# Side-chain recognition between a minibinder and a thiamine-binding protein domain

An arginine projects from a helix of the target, a thiamine-binding protein domain-containing protein, placing a positive charge among leucine, isoleucine and phenylalanine side chains. A 63-residue minibinder meets this surface with its first and third helices. All structures and binding outcomes described here are computed, and none comes from an assay.

Target sequence: MKASIALQVLPLVQGIDRIAVIDQVIAYLQTQEVTMVVTPFETVLEGEFDELMRILKEALEVAGQEADNVFANVKINVGEILSIDEKLEKYTETTH

Starting binder: SNYELREEFYRMGAIRSIYDLLYVIDPKLAEYYYPIMQKMSTDELDEFFIKVIDAHNEFIASQ

Co-folded model of the target and the binder:
């Protein structure tokens, strides 16, 4: 079953290392073979639903290695959905 | 700087999340704390966030 998720990870930490934790999560996601768009607020992933749920779990575990308390906002769209490219094409002049 | 912009986006996400948790408890609490959260440091915001998560979960458990 096709899915798209938007993941925003908020590691609840002291000091300046919260951005470093977020970057470790993004680096983990970049090792995965899924379509991905990093935005200022969230990272959008597209793929098979069960694979995305595994990746989501592992991404939060990466954040949890550094932070004792991690809050995540997740949006999930499953089934007969538009691809990331199709969703963006309606609002941009970019063909890619 | 690039770090300051990253922190600003983090803060926007955190403040929105805290607001939504407070709104579940009482919309008047969410409205009251919104301007106060804007003035918190990011460290203070994270500490407040943890307290609001606990308060929200306690409220849900009491329904």
């Amino acid at each position: 079953m096709k899915a798209s998720i938007a993941l925003q990870v908020l590691p609840l930490v002291q000091g300046i290392d919260r951005i470093a934790v977020i970057d470790q999560v993004i680096a983990y996601l970049q090792t995965q073979e899924v379509t991905m768009v990093v935005t200022p607020f969230e990272t959008v992933l597209e793929g098979e639903f069960d694979e995305l749920m595994r990746i989501l779990k592992e991404a939060l575990e990466v954040a949890g290695q550094e932070a004792d308390n991690v809050f995540a906002n997740v949006k999930i769209n499953v089934g007969e959905i538009l691809s990331i490219d199709e969703k963006l094409e309606k609002y941009t002049e970019t063909t890619h | 700087s690039n770090y300051e912009l990253r922190e600003e986006f983090y803060r926007m996400g955190a403040i929105r999340s805290i607001y939504d948790l407070l709104y579940v408890i009482d919309p008047k609490l969410a409205e009251y704390y919104y301007p106060i959260m804007q003035k918190m440091s990011t460290d203070e915001l994270d500490e407040f966030f943890i307290k609001v998560i606990d308060a929200h979960n306690e409220f849900i458990a009491s329904q």

Each variant is compared with the parent sequence, meaning the best design up to that point.

## Asp46Gln

For Asp46Gln, the predicted binding verdict is unfavorable. Asp46, in the binder's third helix, rests against target Leu12 and forms a salt bridge with target Arg18. Glutamine trades that bridge for contact with target Val13 and a hydrogen bond to target Gln14, while binder Tyr10 loses touch with target Ile22. The exchange apparently does not pay, and the parent sequence stands.

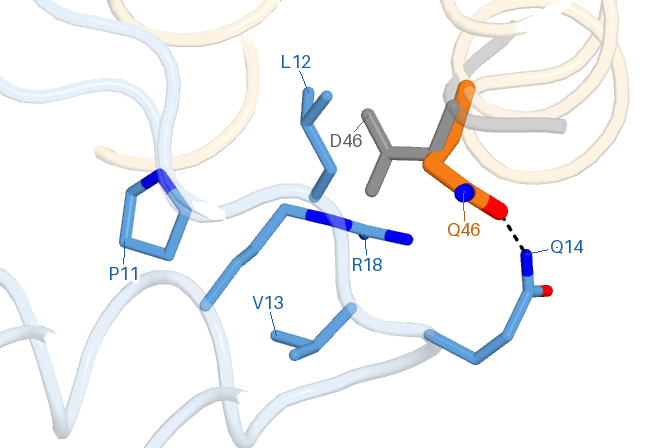
Asp46Gln, with the old side chain gray, the new one orange, and target Leu12, Val13, Gln14 and Arg18 blue. These views use one predicted model apiece and draw its polar contacts as dashes; the text counts only contacts that most of the models share.

## Asp46Val

In the Asp46Val variant, the binder's predicted hold on the target is far stronger. Valine also gives up the salt bridge and lies against target Leu12 and Val13, while binder Asp43 gains contact with target Gln14. Since glutamine reaches the same hydrophobic residues, the likely advantage is valine's compact, nonpolar shape, which covers them without burying a polar group. This variant becomes the parent sequence.

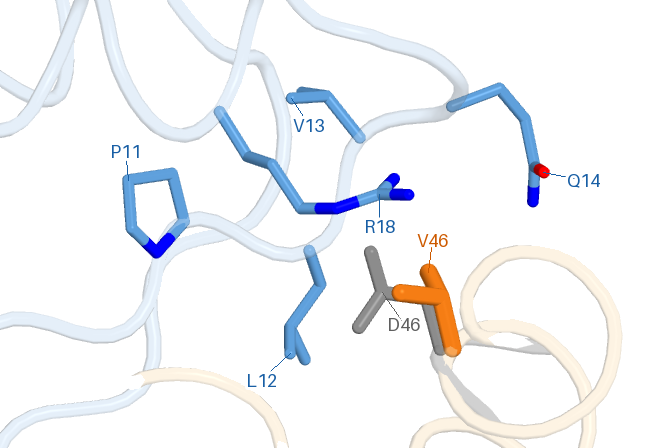
Asp46Val beside target Leu12, Val13, Gln14 and Arg18.

## Ser41Thr

Variant Ser41Thr has a computed affinity similar to that of the parent sequence. Neither side chain makes lasting contact with the target from this binder loop, and serine stays.

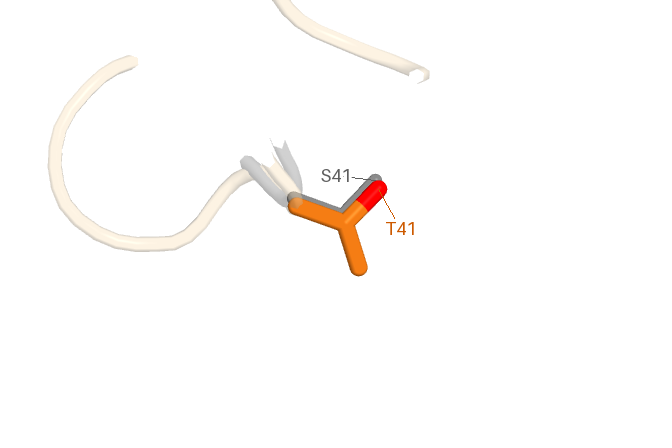
Ser41Thr, with no target residue near enough to be drawn.

## Asp43Thr/Phe49Asp/Ile50Leu

For Asp43Thr/Phe49Asp/Ile50Leu, the modelled verdict is strongly unfavorable. No reliable bound arrangement emerges, so only the old third-helix contacts offer clues. Asp43 engages target Gln14, Gly15 and Arg18; Phe49 covers target Leu10, Leu12 and Phe71; Ile50 meets target Leu12. A carboxylate in place of the phenyl ring is plausibly costly, but its effect is not isolated. The set is discarded.

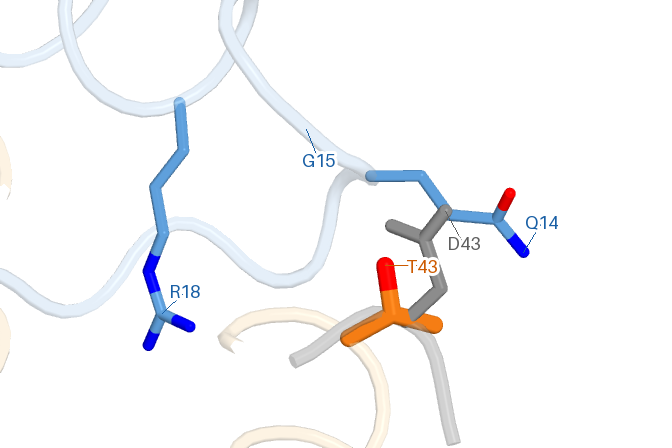
Asp43Thr near target Gln14, Gly15 and Arg18.

## Tyr10Trp/Leu21Phe/Glu47Tyr

With Tyr10Trp/Leu21Phe/Glu47Tyr, the binder's expected hold is far weaker. Trp10 preserves the hydrogen bond to the backbone of target Pro11, Phe21 still meets target Phe71, and position 47 still only grazes target Gln14. Binder Phe49, however, loses target Leu10. The larger rings may disturb neighboring packing, although the contacts scarcely explain so large a decline. None is kept.

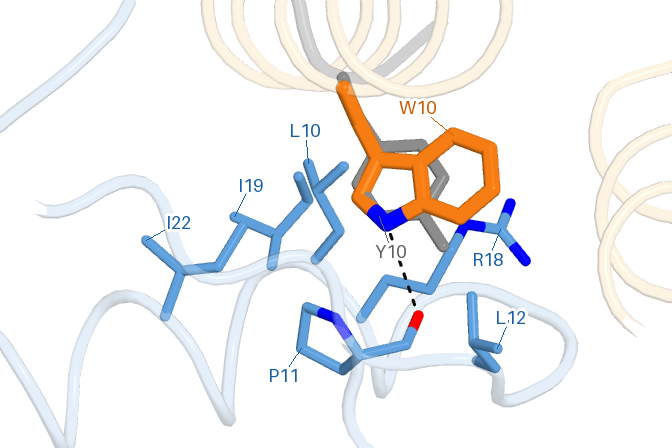
Tyr10Trp among target Leu10, Pro11 and Arg18.

## Arg6Trp/Met12Phe/Asp43Asn

Variant Arg6Trp/Met12Phe/Asp43Asn has lower predicted affinity than the parent sequence. In the first helix, Trp6 spreads over target Ile19, Ile22, Ile26, Thr39 and Pro40 but forfeits arginine's salt bridge to target Asp23. Phe12 retains target Phe41, and Asn43 reduces the salt bridge with target Arg18 to a hydrogen bond. The wider packing may fail to repay the lost charge pairing, and the variant is dropped.

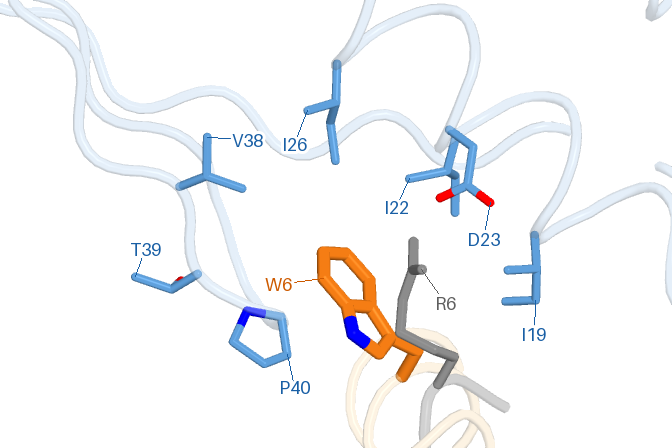
Arg6Trp facing target Ile19, Ile22, Asp23, Ile26 and Pro40.

## Phe9Ile/Tyr10Ile/Phe49Trp

For Phe9Ile/Tyr10Ile/Phe49Trp, the computed verdict is strongly unfavorable, and the binder cannot be placed with confidence. In the parent sequence, which is retained, Phe9 lies on target Pro40 and Phe41, and Tyr10 hydrogen-bonds to target Pro11. Isoleucine offers neither a flat ring nor a hydroxyl, and tryptophan may be too large for position 49. Any of these could contribute.

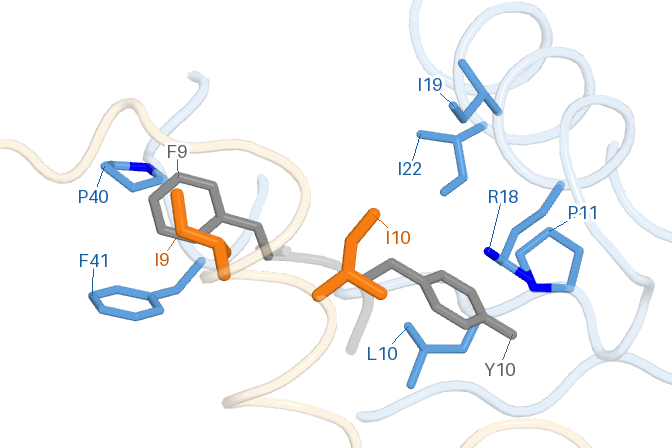
Tyr10Ile and Phe9Ile with target Leu10, Pro11, Arg18, Pro40 and Phe41.

## Met12Ile/Val46Tyr/Ile50His

In the Met12Ile/Val46Tyr/Ile50His variant, the modelled hold is far weaker, with no trustworthy bound structure. Val46 and Ile50 normally share target Leu12, and bulkier, more polar rings might crowd that loop. Replacing Met12, the partner of target Phe41, may also matter. The parent sequence stands.

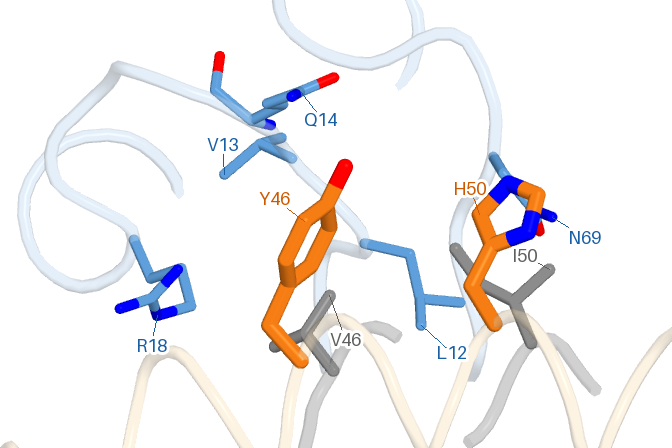
Val46Tyr and Ile50His near target Leu12, Val13, Gln14 and Asn69.

## Thr42Ile

Variant Thr42Ile falls below the parent sequence in predicted affinity. Both side chains touch target Arg18 from the third helix, but binder Asp43 loses its hydrogen bond to the backbone of target Gly15, and binder Tyr3 shifts from target Ile16 to Asp17. This suggests that isoleucine alters how the binder sits. Threonine stays.

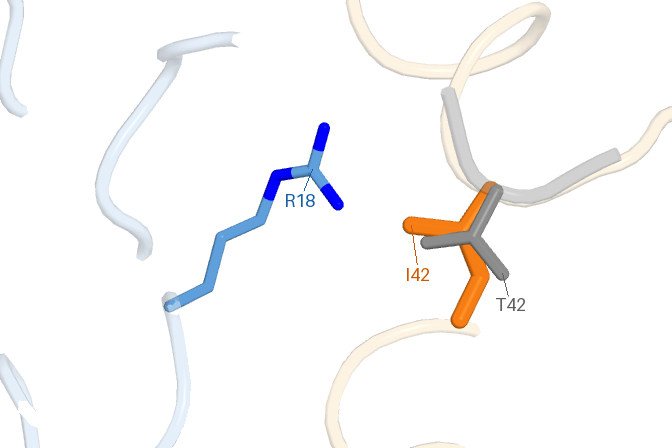
Thr42Ile beside target Arg18.

## Leu5Glu/Glu7Asp/Gly13Ala

For Leu5Glu/Glu7Asp/Gly13Ala, the predicted verdict is favorable. Asp7 forms a salt bridge with target Arg18, which Glu7 only brushed, and the methyl group of Ala13 settles against target Leu10. Position 5 has no persistent target contact before or after. Alanine may also steady the first helix, since it favors helices more than glycine does, but credit cannot be assigned individually. All three replacements enter the parent sequence.

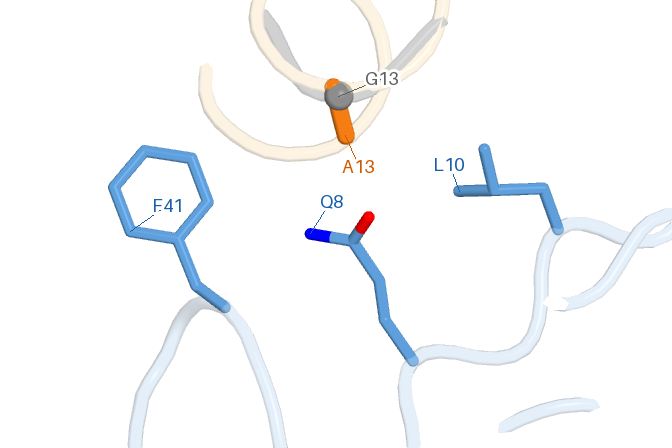
Gly13Ala with target Gln8, Leu10 and Phe41.

## Ile53Leu

In the Ile53Leu variant, the computed hold is essentially unchanged. Either isomer reaches target Phe71 from the third helix, suggesting that branching matters little here. Isoleucine is retained.

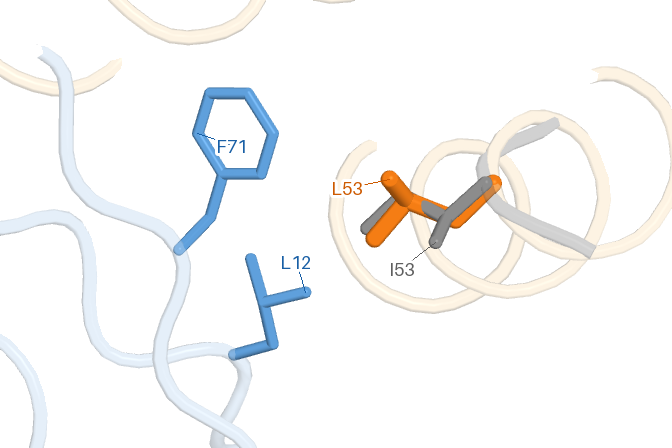
Ile53Leu near target Leu12 and Phe71.

## Arg6Ile/Thr42Met/Glu47Leu

Variant Arg6Ile/Thr42Met/Glu47Leu has far lower expected affinity than the parent sequence. Ile6 keeps target Ile19 but cannot pair with target Asp23, Met42 hardly reaches target Arg18, and Leu47 remains peripheral. Binder Tyr3, Met12 and Asp43 also lose their links to target Ile16, Phe41 and Gly15, respectively. The damage appears spread across both helices, and the set is dropped.

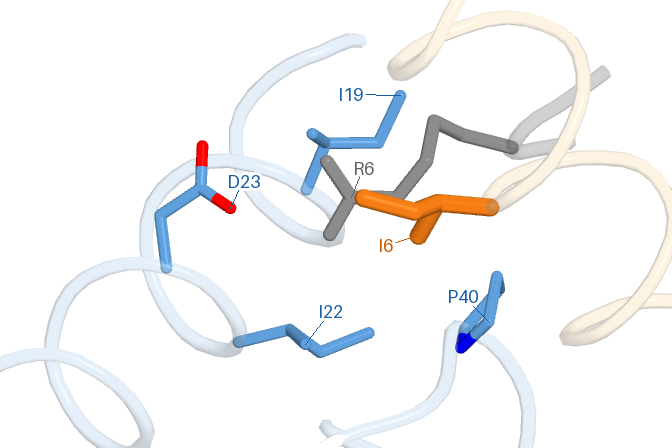
Arg6Ile with target Ile19, Ile22, Asp23 and Pro40.

## Tyr3Met/Ala14Val/Ile50Ser

For Tyr3Met/Ala14Val/Ile50Ser, the modelled verdict is neutral. Methionine takes over tyrosine's contacts with target Ile16 and Ile19, and position 14 still skims target Leu10. Ser50 largely releases target Leu12, while binder Tyr10 gains target Ile22. These positions may be tolerant, or their effects may cancel. The parent sequence is unchanged.

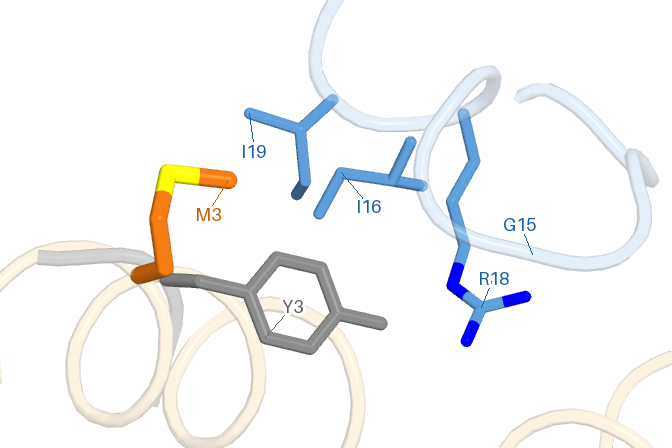
Tyr3Met beside target Ile16 and Ile19.

## Asp7Glu/Glu8Arg/Arg11Lys

With Asp7Glu/Glu8Arg/Arg11Lys, the predicted hold is about the same. In this background glutamate also bridges to target Arg18, so either acid seems to serve at position 7. Positions 8 and 11 make no lasting target contact with either residue. The replacements are not adopted.

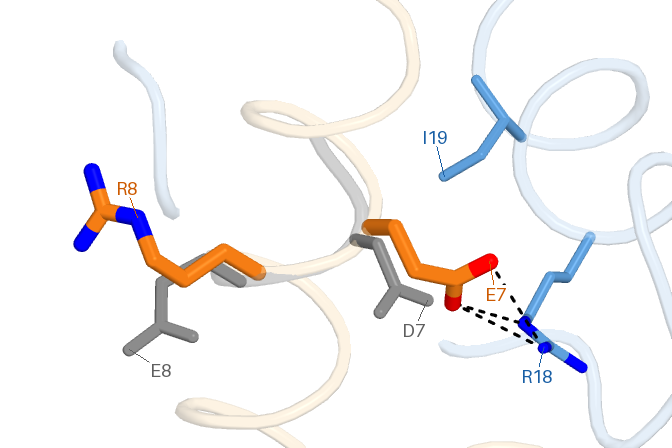
Asp7Glu and Glu8Arg with target Arg18 and Ile19.

## Asp43Ala/Ile50Val/Ile53Lys

Variant Asp43Ala/Ile50Val/Ile53Lys has lower computed affinity than the parent sequence. Ala43 keeps its backbone hydrogen bond to target Gln14 but loses target Gly15 and Arg18, and binder Thr42 also leaves that arginine. Val50 still meets target Leu12, while Lys53 brings a charge beside target Leu12 and Phe71. Both the thinner polar network and the added charge are plausible costs, and the variant is set aside.

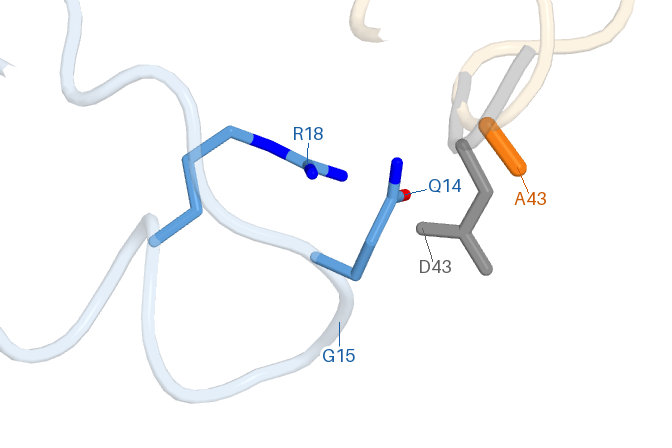
Asp43Ala near target Gln14, Gly15 and Arg18.

## Arg6Ile/Met12Leu/Ile50Met

For Arg6Ile/Met12Leu/Ile50Met, the predicted verdict is unfavorable. Met50 maintains contact with target Leu12, but Ile6 lacks the bridge to target Asp23, and Leu12 no longer rests on target Phe41. Every variant lacking Arg6 fares worse, which suggests that its charge matters, although it is never replaced alone. The parent sequence stands.

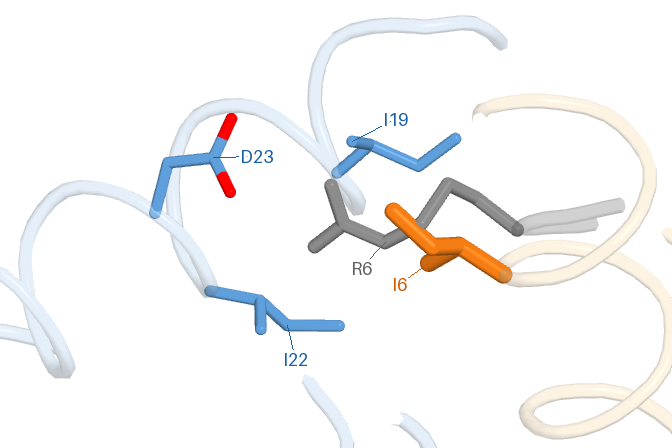
Arg6Ile facing target Ile19, Ile22 and Asp23.

## The resulting design

The best design overall is Leu5Glu/Glu7Asp/Gly13Ala/Asp46Val. It is predicted to bind far better than the starting binder, and its interface is modelled with confidence.

Final binder: SNYEERDEFYRMAAIRSIYDLLYVIDPKLAEYYYPIMQKMSTDELVEFFIKVIDAHNEFIASQ

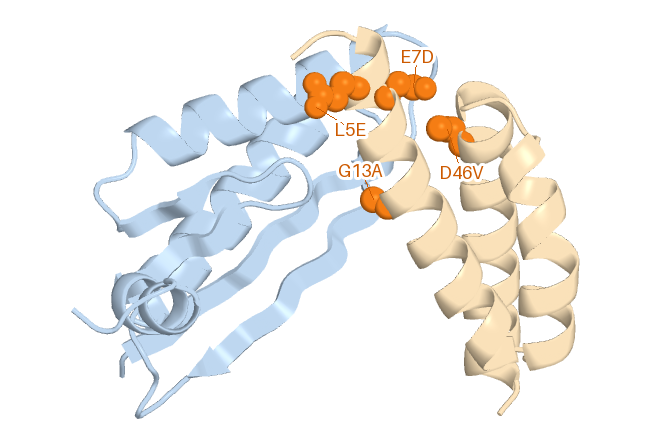
The final complex, with the target pale blue, the binder pale orange, and side chains that differ from the start as orange spheres.

## What this target wants from a binder

The predictions most clearly favor a compact nonpolar side chain at binder position 46, against target Leu12 and Val13, even at the price of a salt bridge. The favored design extends this hydrophobic cover with Ala13 and Phe49 on target Leu10, Leu21 and either isoleucine or leucine at 53 on target Phe71, and Phe9 and Met12 on target Phe41. Tyr10 adds a hydrogen bond to the target backbone.

Elsewhere the predictions favor complementary charge: Arg6 opposite target Asp23, and Asp43 with an acid at position 7 around target Arg18, though this evidence comes from combined replacements. They disfavor glutamine at 46 and isoleucine at 42 individually, as well as combinations that remove the charge at 6 or 43 or replace Tyr10 or Phe49. Added bulk and wider contact do not by themselves ensure better predicted binding.